Substitutions in a nanobody directed at the protease inhibitor Inh

The surface of Inh, a protease inhibitor from Hasllibacter halocynthiae, that this nanobody covered was made of short strands and their neighboring loops. It comprised a nonpolar patch around a phenylalanine, a loop rich in glycine and aspartate, and a stretch near the C terminus that carried glutamates and small side chains.

Target sequence: MTRAPALLLVLLAALPAAAQQSLTPDEFLDRLAPGSAIFAYPGDGDFIGAEEFLSRERSIYAHHDGTCAVGFLSVEGPQLCFDYPDLAPGQTRHCWWPFEDGGALFVRSVDDPSHVQEVTPSDVPVACEGRPTA

Starting nanobody sequence: QVQLQESGGGLVQAGGSLRLSCAASGTTSGIVSTGWYRQAPGKEREFVATIIITGRTYYADSVKGRFTISRDNAKNTVYLQMNSLKPEDTAVYYCAVVHLAFPPRKYWGQGTQVTVSS

Predicted structure:
Amino acid sequence: MTRAPALLLVLLAALPAAAQQSLTPDEFLDRLAPGSAIFAYPGDGDFIGAEEFLSRERSIYAHHDGTCAVGFLSVEGPQLCFDYPDLAPGQTRHCWWPFEDGGALFVRSVDDPSHVQEVTPSDVPVACEGRPTA
Amino acid sequence: QVQLQESGGGLVQAGGSLRLSCAASGTTSGIVSTGWYRQAPGKEREFVATIIITGRTYYADSVKGRFTISRDNAKNTVYLQMNSLKPEDTAVYYCAVVHLAFPPRKYWGQGTQVTVSS
């Protein structure tokens, strides 16, 4: 038996310290839906908005600027897309590539790939006027 | 409505420590994050630290390793432990919370002065 103990050390050394791992939209939703999530800037955790995933296909979104909208989710290949038909034209559809890095969840904007948001599960429901969360 | 009361500020020698408190009252069940910010005279308010509802924390590079943010849910209070204080830490420190009432809103405390003498 000539298997070297170095094989275990090579496997440990092969783990990337900062590698991002793409998630499919379904893998992303498996972690979050149903349930709520906080979206924030990755560097300082500054709040952007909160999404409650009522199902894998429906959400309620509340943004720090006072925006509140019902969202409709669709899977477009590797992209998770949110449609908010009640928002202004040009703001109704947002598509994202989900990923994880170091155990944290993120989404990258398809329209602006420099824009990344950190996603954190939350127990706090999201409510909009006339739309209860539970 | 959420009300915030900061405390724990004061005058301290360089190298010393202070613990700031941010006590929240009112409808606190909707709070999803609490942050500390500071503003020195003639400067813009800057981020110091954040703790979010899951307990994850964030720090400005200038305070990493010296400051620790923590939360006591039973008291609805967030703390900022400030160690190894420097004169450049002199500022008014503000806490702020994000509350998910419709619409989502950031509430600010009135601030507490921290002065670090050499």

All structures and binding changes described here were predicted by computation, and none was observed in an experiment. Residues are numbered sequentially along each chain, without an antibody numbering scheme. Each mutant was made from, and compared with, the best design up to that point, called the parent.

1. With R56Y and F102L, predicted affinity fell far below that of the parent. In CDR2, R56 had formed a salt bridge with target E118, whereas the uncharged tyrosine only grazed target G102 and A104. In CDR3, F102 had rested against target C68, C128 and E129, while leucine just reached target A127. A new backbone hydrogen bond between binder L100 and target A127 evidently did not compensate.

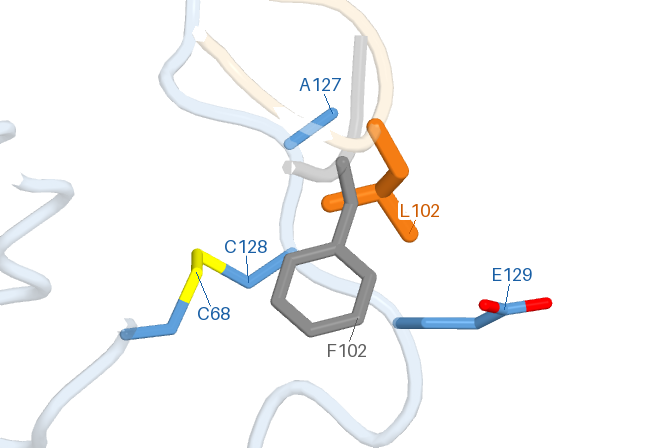
F102L beside target C68, A127, C128 and E129, with the old side chain in gray, the new one in orange and target residues in blue. Here and below, any dashes link polar atoms that lie close in one sampled model; some don't hold up in repeat predictions, and the text doesn't count them.

2. The pair L100N and K106Y was predicted to reduce binding severely. These CDR3 substitutions put a polar amide where leucine had lain against target F47, A50 and V124, and removed the lysine that paired with target D46. The mutant could not be placed reliably on the target, and either change might have been responsible.

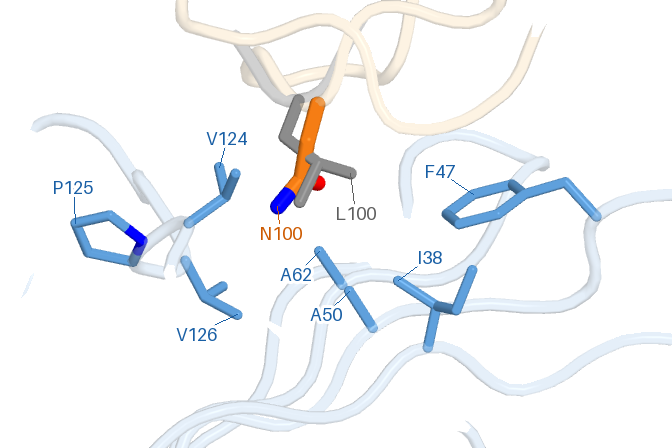
L100N with target F47, A50, V124 and neighboring residues.

3. R56K together with F102P stabilized the modelled complex. Lysine kept the salt bridge to target E118 and also packed against that residue. Proline gave up target C68 but lay against A127, C128 and E129, and its ring may have stiffened CDR3. The two effects could not be separated, and both substitutions passed into the new parent.

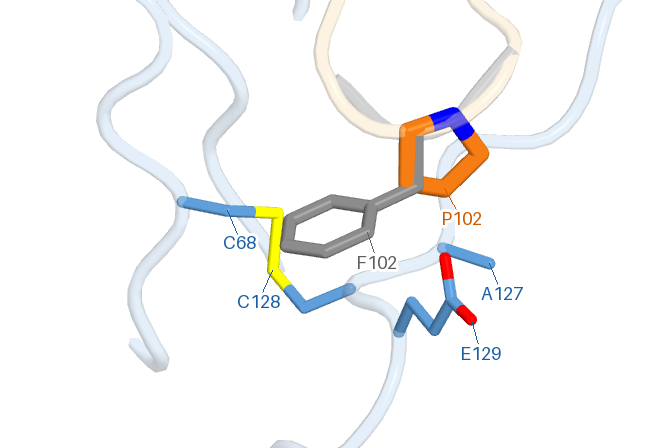
F102P near target C68, A127, C128 and E129.

4. The mutant bearing G30P and S33D was a much weaker predicted binder than the parent. These CDR1 positions had made only glancing contact, G30 with target V124 and S33 with target G45. No dependable pose emerged. Proline may have distorted the loop, or the new aspartate may have been repelled by target D44 and D46.

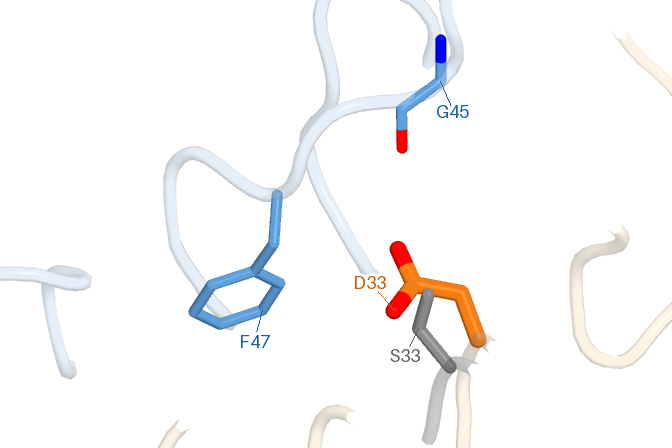
S33D next to target G45 and F47.

5. When V32N, T50A and T54H were present, the predicted hold on the target loosened greatly. In CDR1, V32 had sat against the nonpolar target residues I38, F47 and V124, a poor setting for asparagine. In CDR2, alanine lacked the hydroxyl with which T50 could hydrogen-bond to the backbone of target D44, and histidine added bulk where T54 met target T120. The pose was uncertain, leaving the individual costs unknown.

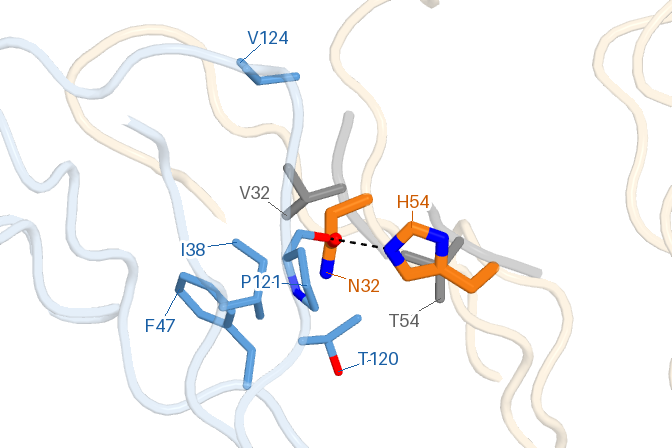
V32N and T54H among target I38, F47, T120, P121 and V124.

6. Computed affinity dropped sharply with V32I and L100A. Isoleucine at binder position 32 still met target I38 and F47 but no longer packed against V124. Alanine at position 100 lost target F47 and A50 and only brushed V124. Both residues remained nonpolar, which suggested that this patch required the proper size and shape as well as hydrophobicity.

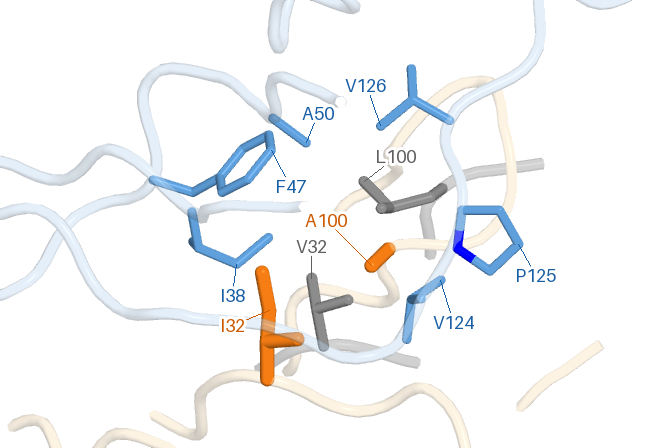
V32I and L100A facing target I38, F47, A50 and V124.

7. I52Y with L100W was predicted to impair binding heavily. I52 in CDR2 had leaned on target T120, and L100 had occupied the patch formed by target F47, A50 and V124. With large aromatic rings at both positions, the model found no convincing arrangement of the complex. Crowding at one or both sites was a plausible cause.

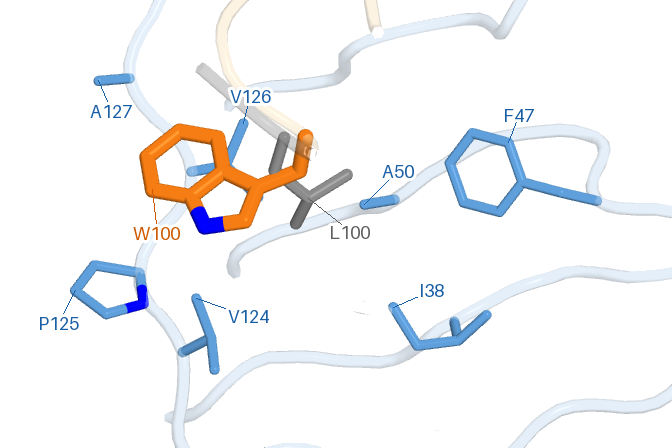
L100W with target I38, F47, A50, V124 and nearby residues.

8. P104F alone destabilized the predicted complex. The CDR3 proline had contacted target A62, and phenylalanine extended that contact to target G66 and C68. However, the adjacent binder residue P103 lost its own packing against G66. The larger ring seemed to gain its contacts by displacing a neighbor.

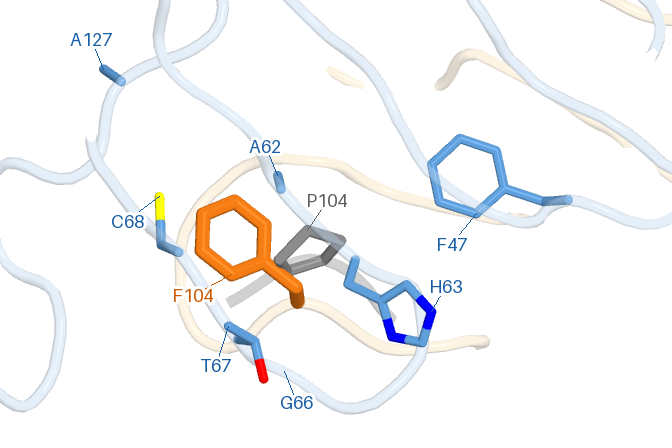
P104F near target F47, A62, H63, G66 and C68.

9. The Y58L mutant was computed to bind far more weakly than the parent. This CDR2 tyrosine had lain along target P42, D44 and G45 while hydrogen-bonding to target E118. Leucine offered neither a flat ring nor a hydroxyl, and no trustworthy pose was obtained. As the sole substitution, it showed that leucine was a poor replacement in this parent.

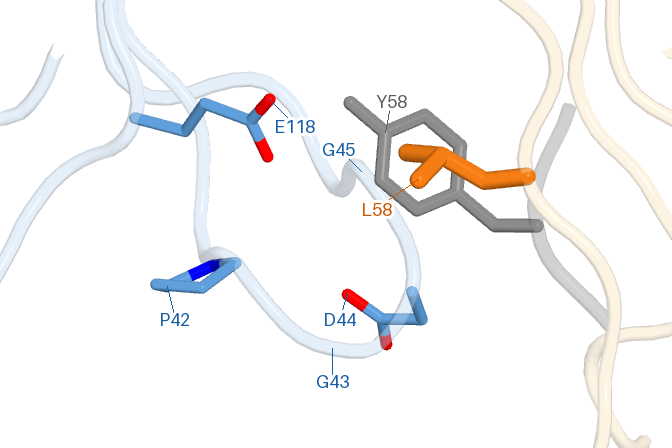
Y58L beside target P42, G43, D44, G45 and E118.

10. With T54S in place, the modelled grip on the target tightened. Threonine had packed against target T120, whereas serine, smaller by a methyl group, made only slight contact with it. The contacts did not explain the gain, although losing the branch may have eased the CDR2 turn. This mutant became the parent.

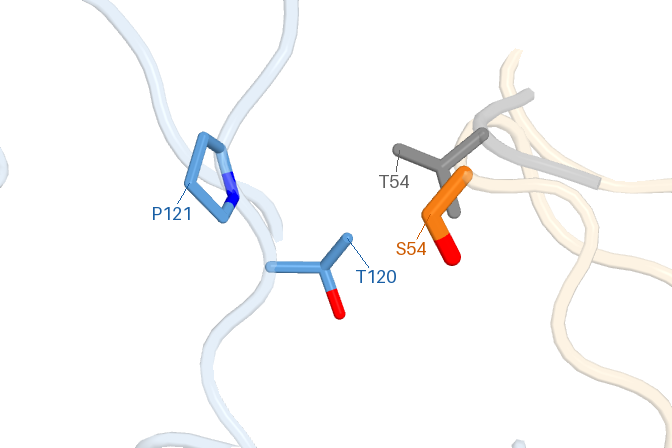
T54S alongside target T120 and P121.

11. Predicted affinity stayed near the parent's level with G30S, S54Q and Y58I. Binder position 30 still skimmed target V124, and Q54 found no persistent partner. Isoleucine at position 58 kept target D44 but lost G45 and the hydrogen bond to E118. Meanwhile binder T50 gained packing on target G45, and binder L100 slipped off target V124. Tyrosine was thus replaceable in this combination, for reasons the contacts left unclear. The parent was retained.

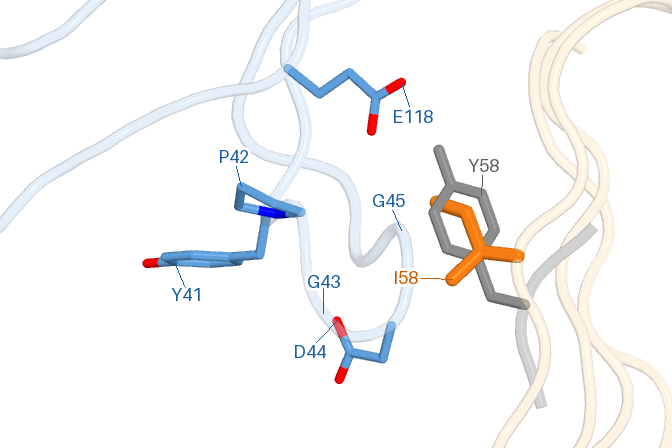
Y58I with target P42, D44, G45, E118 and their neighbors.

12. I53G was predicted to enhance binding. This CDR2 isoleucine had only loosely contacted target I38 and the stretch from P121 to V124, and glycine was similarly light against target I38 and T120 to S122. The neighboring binder S54, however, now hydrogen-bonded to the backbone of target P121 through both its backbone and its side chain. Binder K56 shifted its packing from target E118 to T120, while binder L100 and P102 lost target V124 and A127, respectively. Glycine probably let the turn settle closer to the target, and it was carried forward.

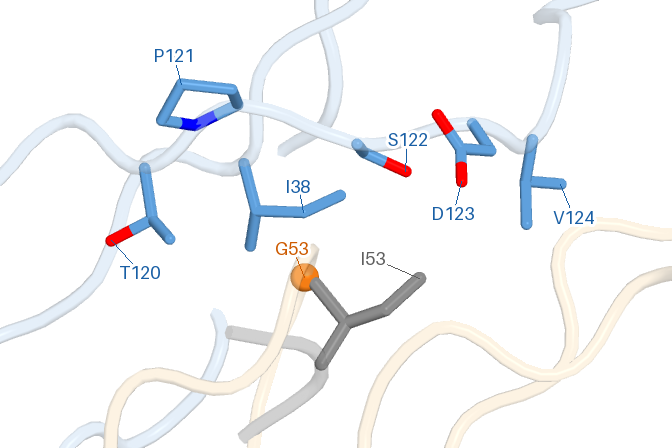
I53G near target I38 and the segment from T120 to V124.

13. Combining T50S, P102D and K106G strongly destabilized the computed complex, whose geometry was no longer well defined. Serine preserved a hydroxyl where T50 had bonded to the backbone of target D44, but glycine eliminated the salt bridge from K106 to target D46. Aspartate brought negative charge to where P102 had met target C128 and E129. Both charge changes appeared ill suited to this acidic surface, though neither was tested alone.

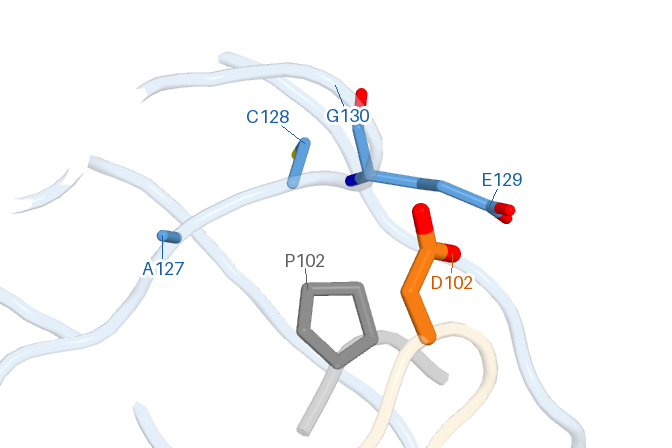
P102D laid onto the parent's pose, with target A127, C128, E129 and G130.

14. The mutant carrying S29M, V98M and L100K was a far poorer predicted binder than the parent. S29 in CDR1 had lain at the fringe of target V124. In CDR3, V98 had contacted target F47, and L100 had contacted both F47 and A50. No reliable placement was found. Burying a lysine charge in this nonpolar patch would likely be costly, although the methionines could also have contributed.

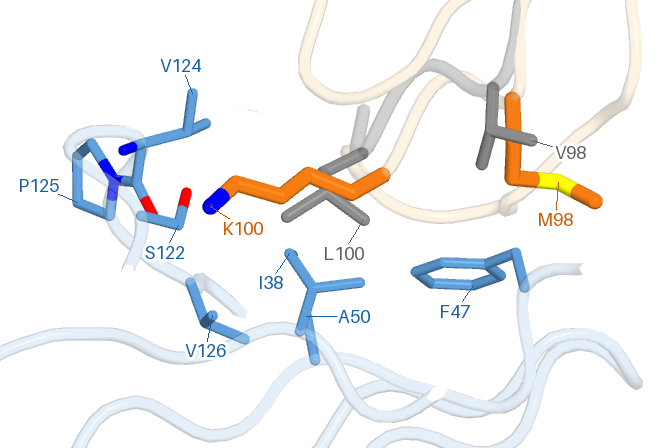
L100K and V98M laid onto the parent's pose, with target I38, F47, A50 and V124 among the residues drawn.

15. Once T34E, G55D and P104V were introduced, the predicted hold grew firmer. Position 34 in CDR1 and position 55 in CDR2 had no lasting target contact before or after. V104 kept the proline's contacts with target F47 and A62 and added H63 and H64. Binder T50 and I52 gained packing on target G45, and binder K56 regained it on target E118, although the hydrogen bonds from binder S54 to target P121 disappeared. No single substitution could be credited, and all three entered the parent.

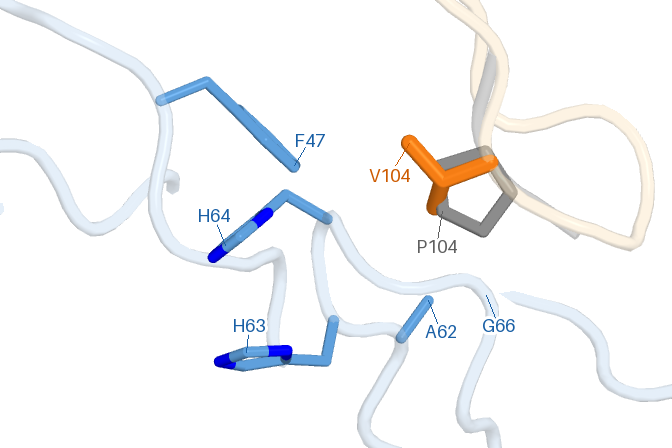
P104V among target F47, A62, H63, H64 and G66.

16. Predicted affinity declined with I31T, Y58L and V98Y. Binder position 31 in CDR1 remained in faint contact with target V124. Y98 stayed against target F47 and added a hydrogen bond to target D46. L58, however, merely skirted target G43 to G45 and E118, losing the tyrosine's packing and hydrogen bond. Binder T50 also lost its bond to target D44, and binder K56 its packing on E118. The result agreed with the earlier cost of Y58L, so the value of Y98 remained unresolved.

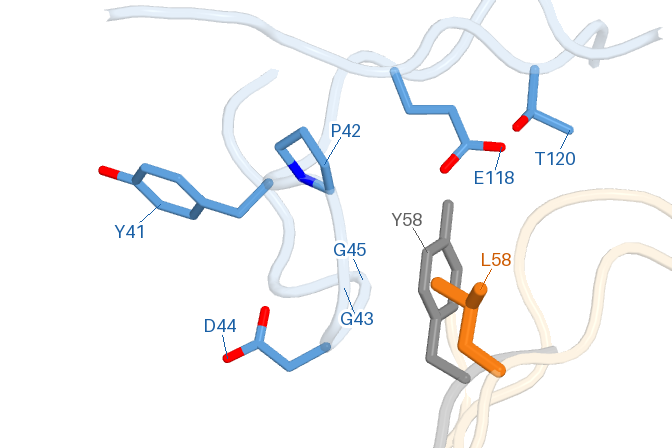
Y58L with target Y41 through G45, E118 and T120.

17. Restoring two starting residues through K56R and V104P was predicted to make little difference to binding. Arginine, like lysine, packed against target E118 and formed the salt bridge. Proline kept target F47 and A62 but gave up H63 and H64. Unless opposing effects cancelled, either residue served at each position, so the earlier gains may have owed more to the accompanying substitutions. The parent was kept.

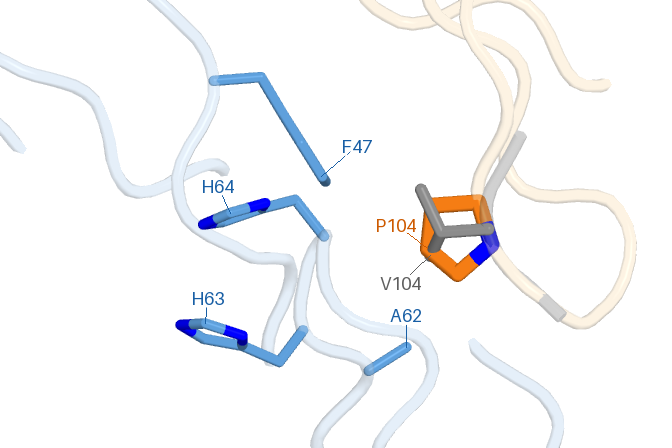
V104P beside target F47, A62, H63 and H64.

18. I52V left the stability of the modelled complex essentially unchanged. The shorter side chain retained target I38 and G45 but no longer reached T120. Binder T50 lost its packing on target G45, while binder S54 recovered its hydrogen bonds to the backbone of target P121. These changes apparently balanced, and the substitution was not adopted.

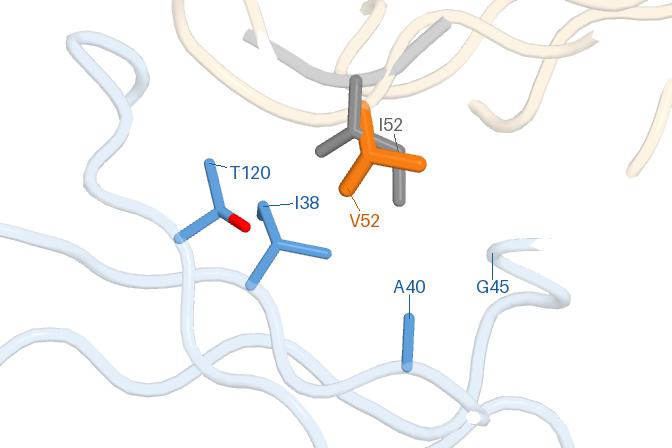
I52V near target I38, A40, G45 and T120.

The best design was therefore mutant 15, which differed from the starting nanobody by T34E, I53G, T54S, G55D, R56K, F102P and P104V. It was predicted to bind far better than the start, and its interface was modelled with confidence.

Final nanobody sequence: QVQLQESGGGLVQAGGSLRLSCAASGTTSGIVSEGWYRQAPGKEREFVATIIGSDKTYYADSVKGRFTISRDNAKNTVYLQMNSLKPEDTAVYYCAVVHLAPPVRKYWGQGTQVTVSS

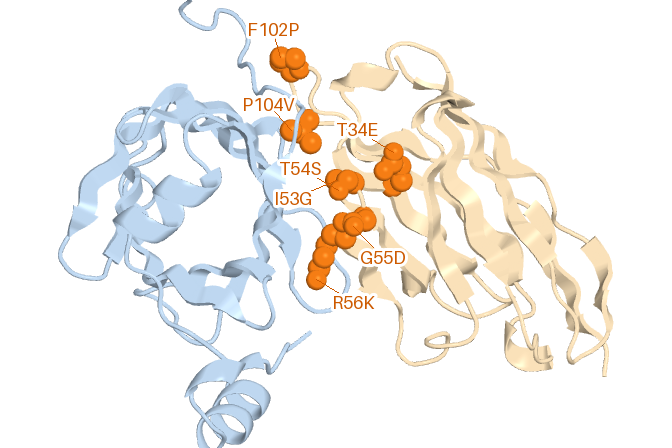
The whole final complex, with the target in pale blue, the binder in pale orange and side chains that differ from the start as orange spheres.

Taken together, the predictions favored a binder that covered target I38, F47, A50 and V124 with medium-sized aliphatic side chains, supplied by V32, V98 and L100. Every mutant that replaced L100, whether with a smaller, larger, polar or charged residue, fared much worse, though each carried other substitutions too.

Around this patch, the favored designs answered the target's acidic residues with lysine or arginine at binder position 56 for E118 and lysine at 106 for D46. Binder T50 bonded to the backbone of target D44, binder F47 packed against that residue, and binder Y58 spanned the same loop and E118. Leucine at 58 was disfavored, although isoleucine was tolerated in one combination.

Elsewhere, the predictions favored compact residues: isoleucine or valine at binder position 52, glycine and serine at 53 and 54 near target T120 and P121, prolines at 102 and 103 against target C128 and G66, and valine or proline at 104 against target F47 and A62. They argued against phenylalanine at 104 and, less directly, against bulky rings at 52 and 100, polar groups in the nonpolar patch, and new negative charges facing the target's carboxylates.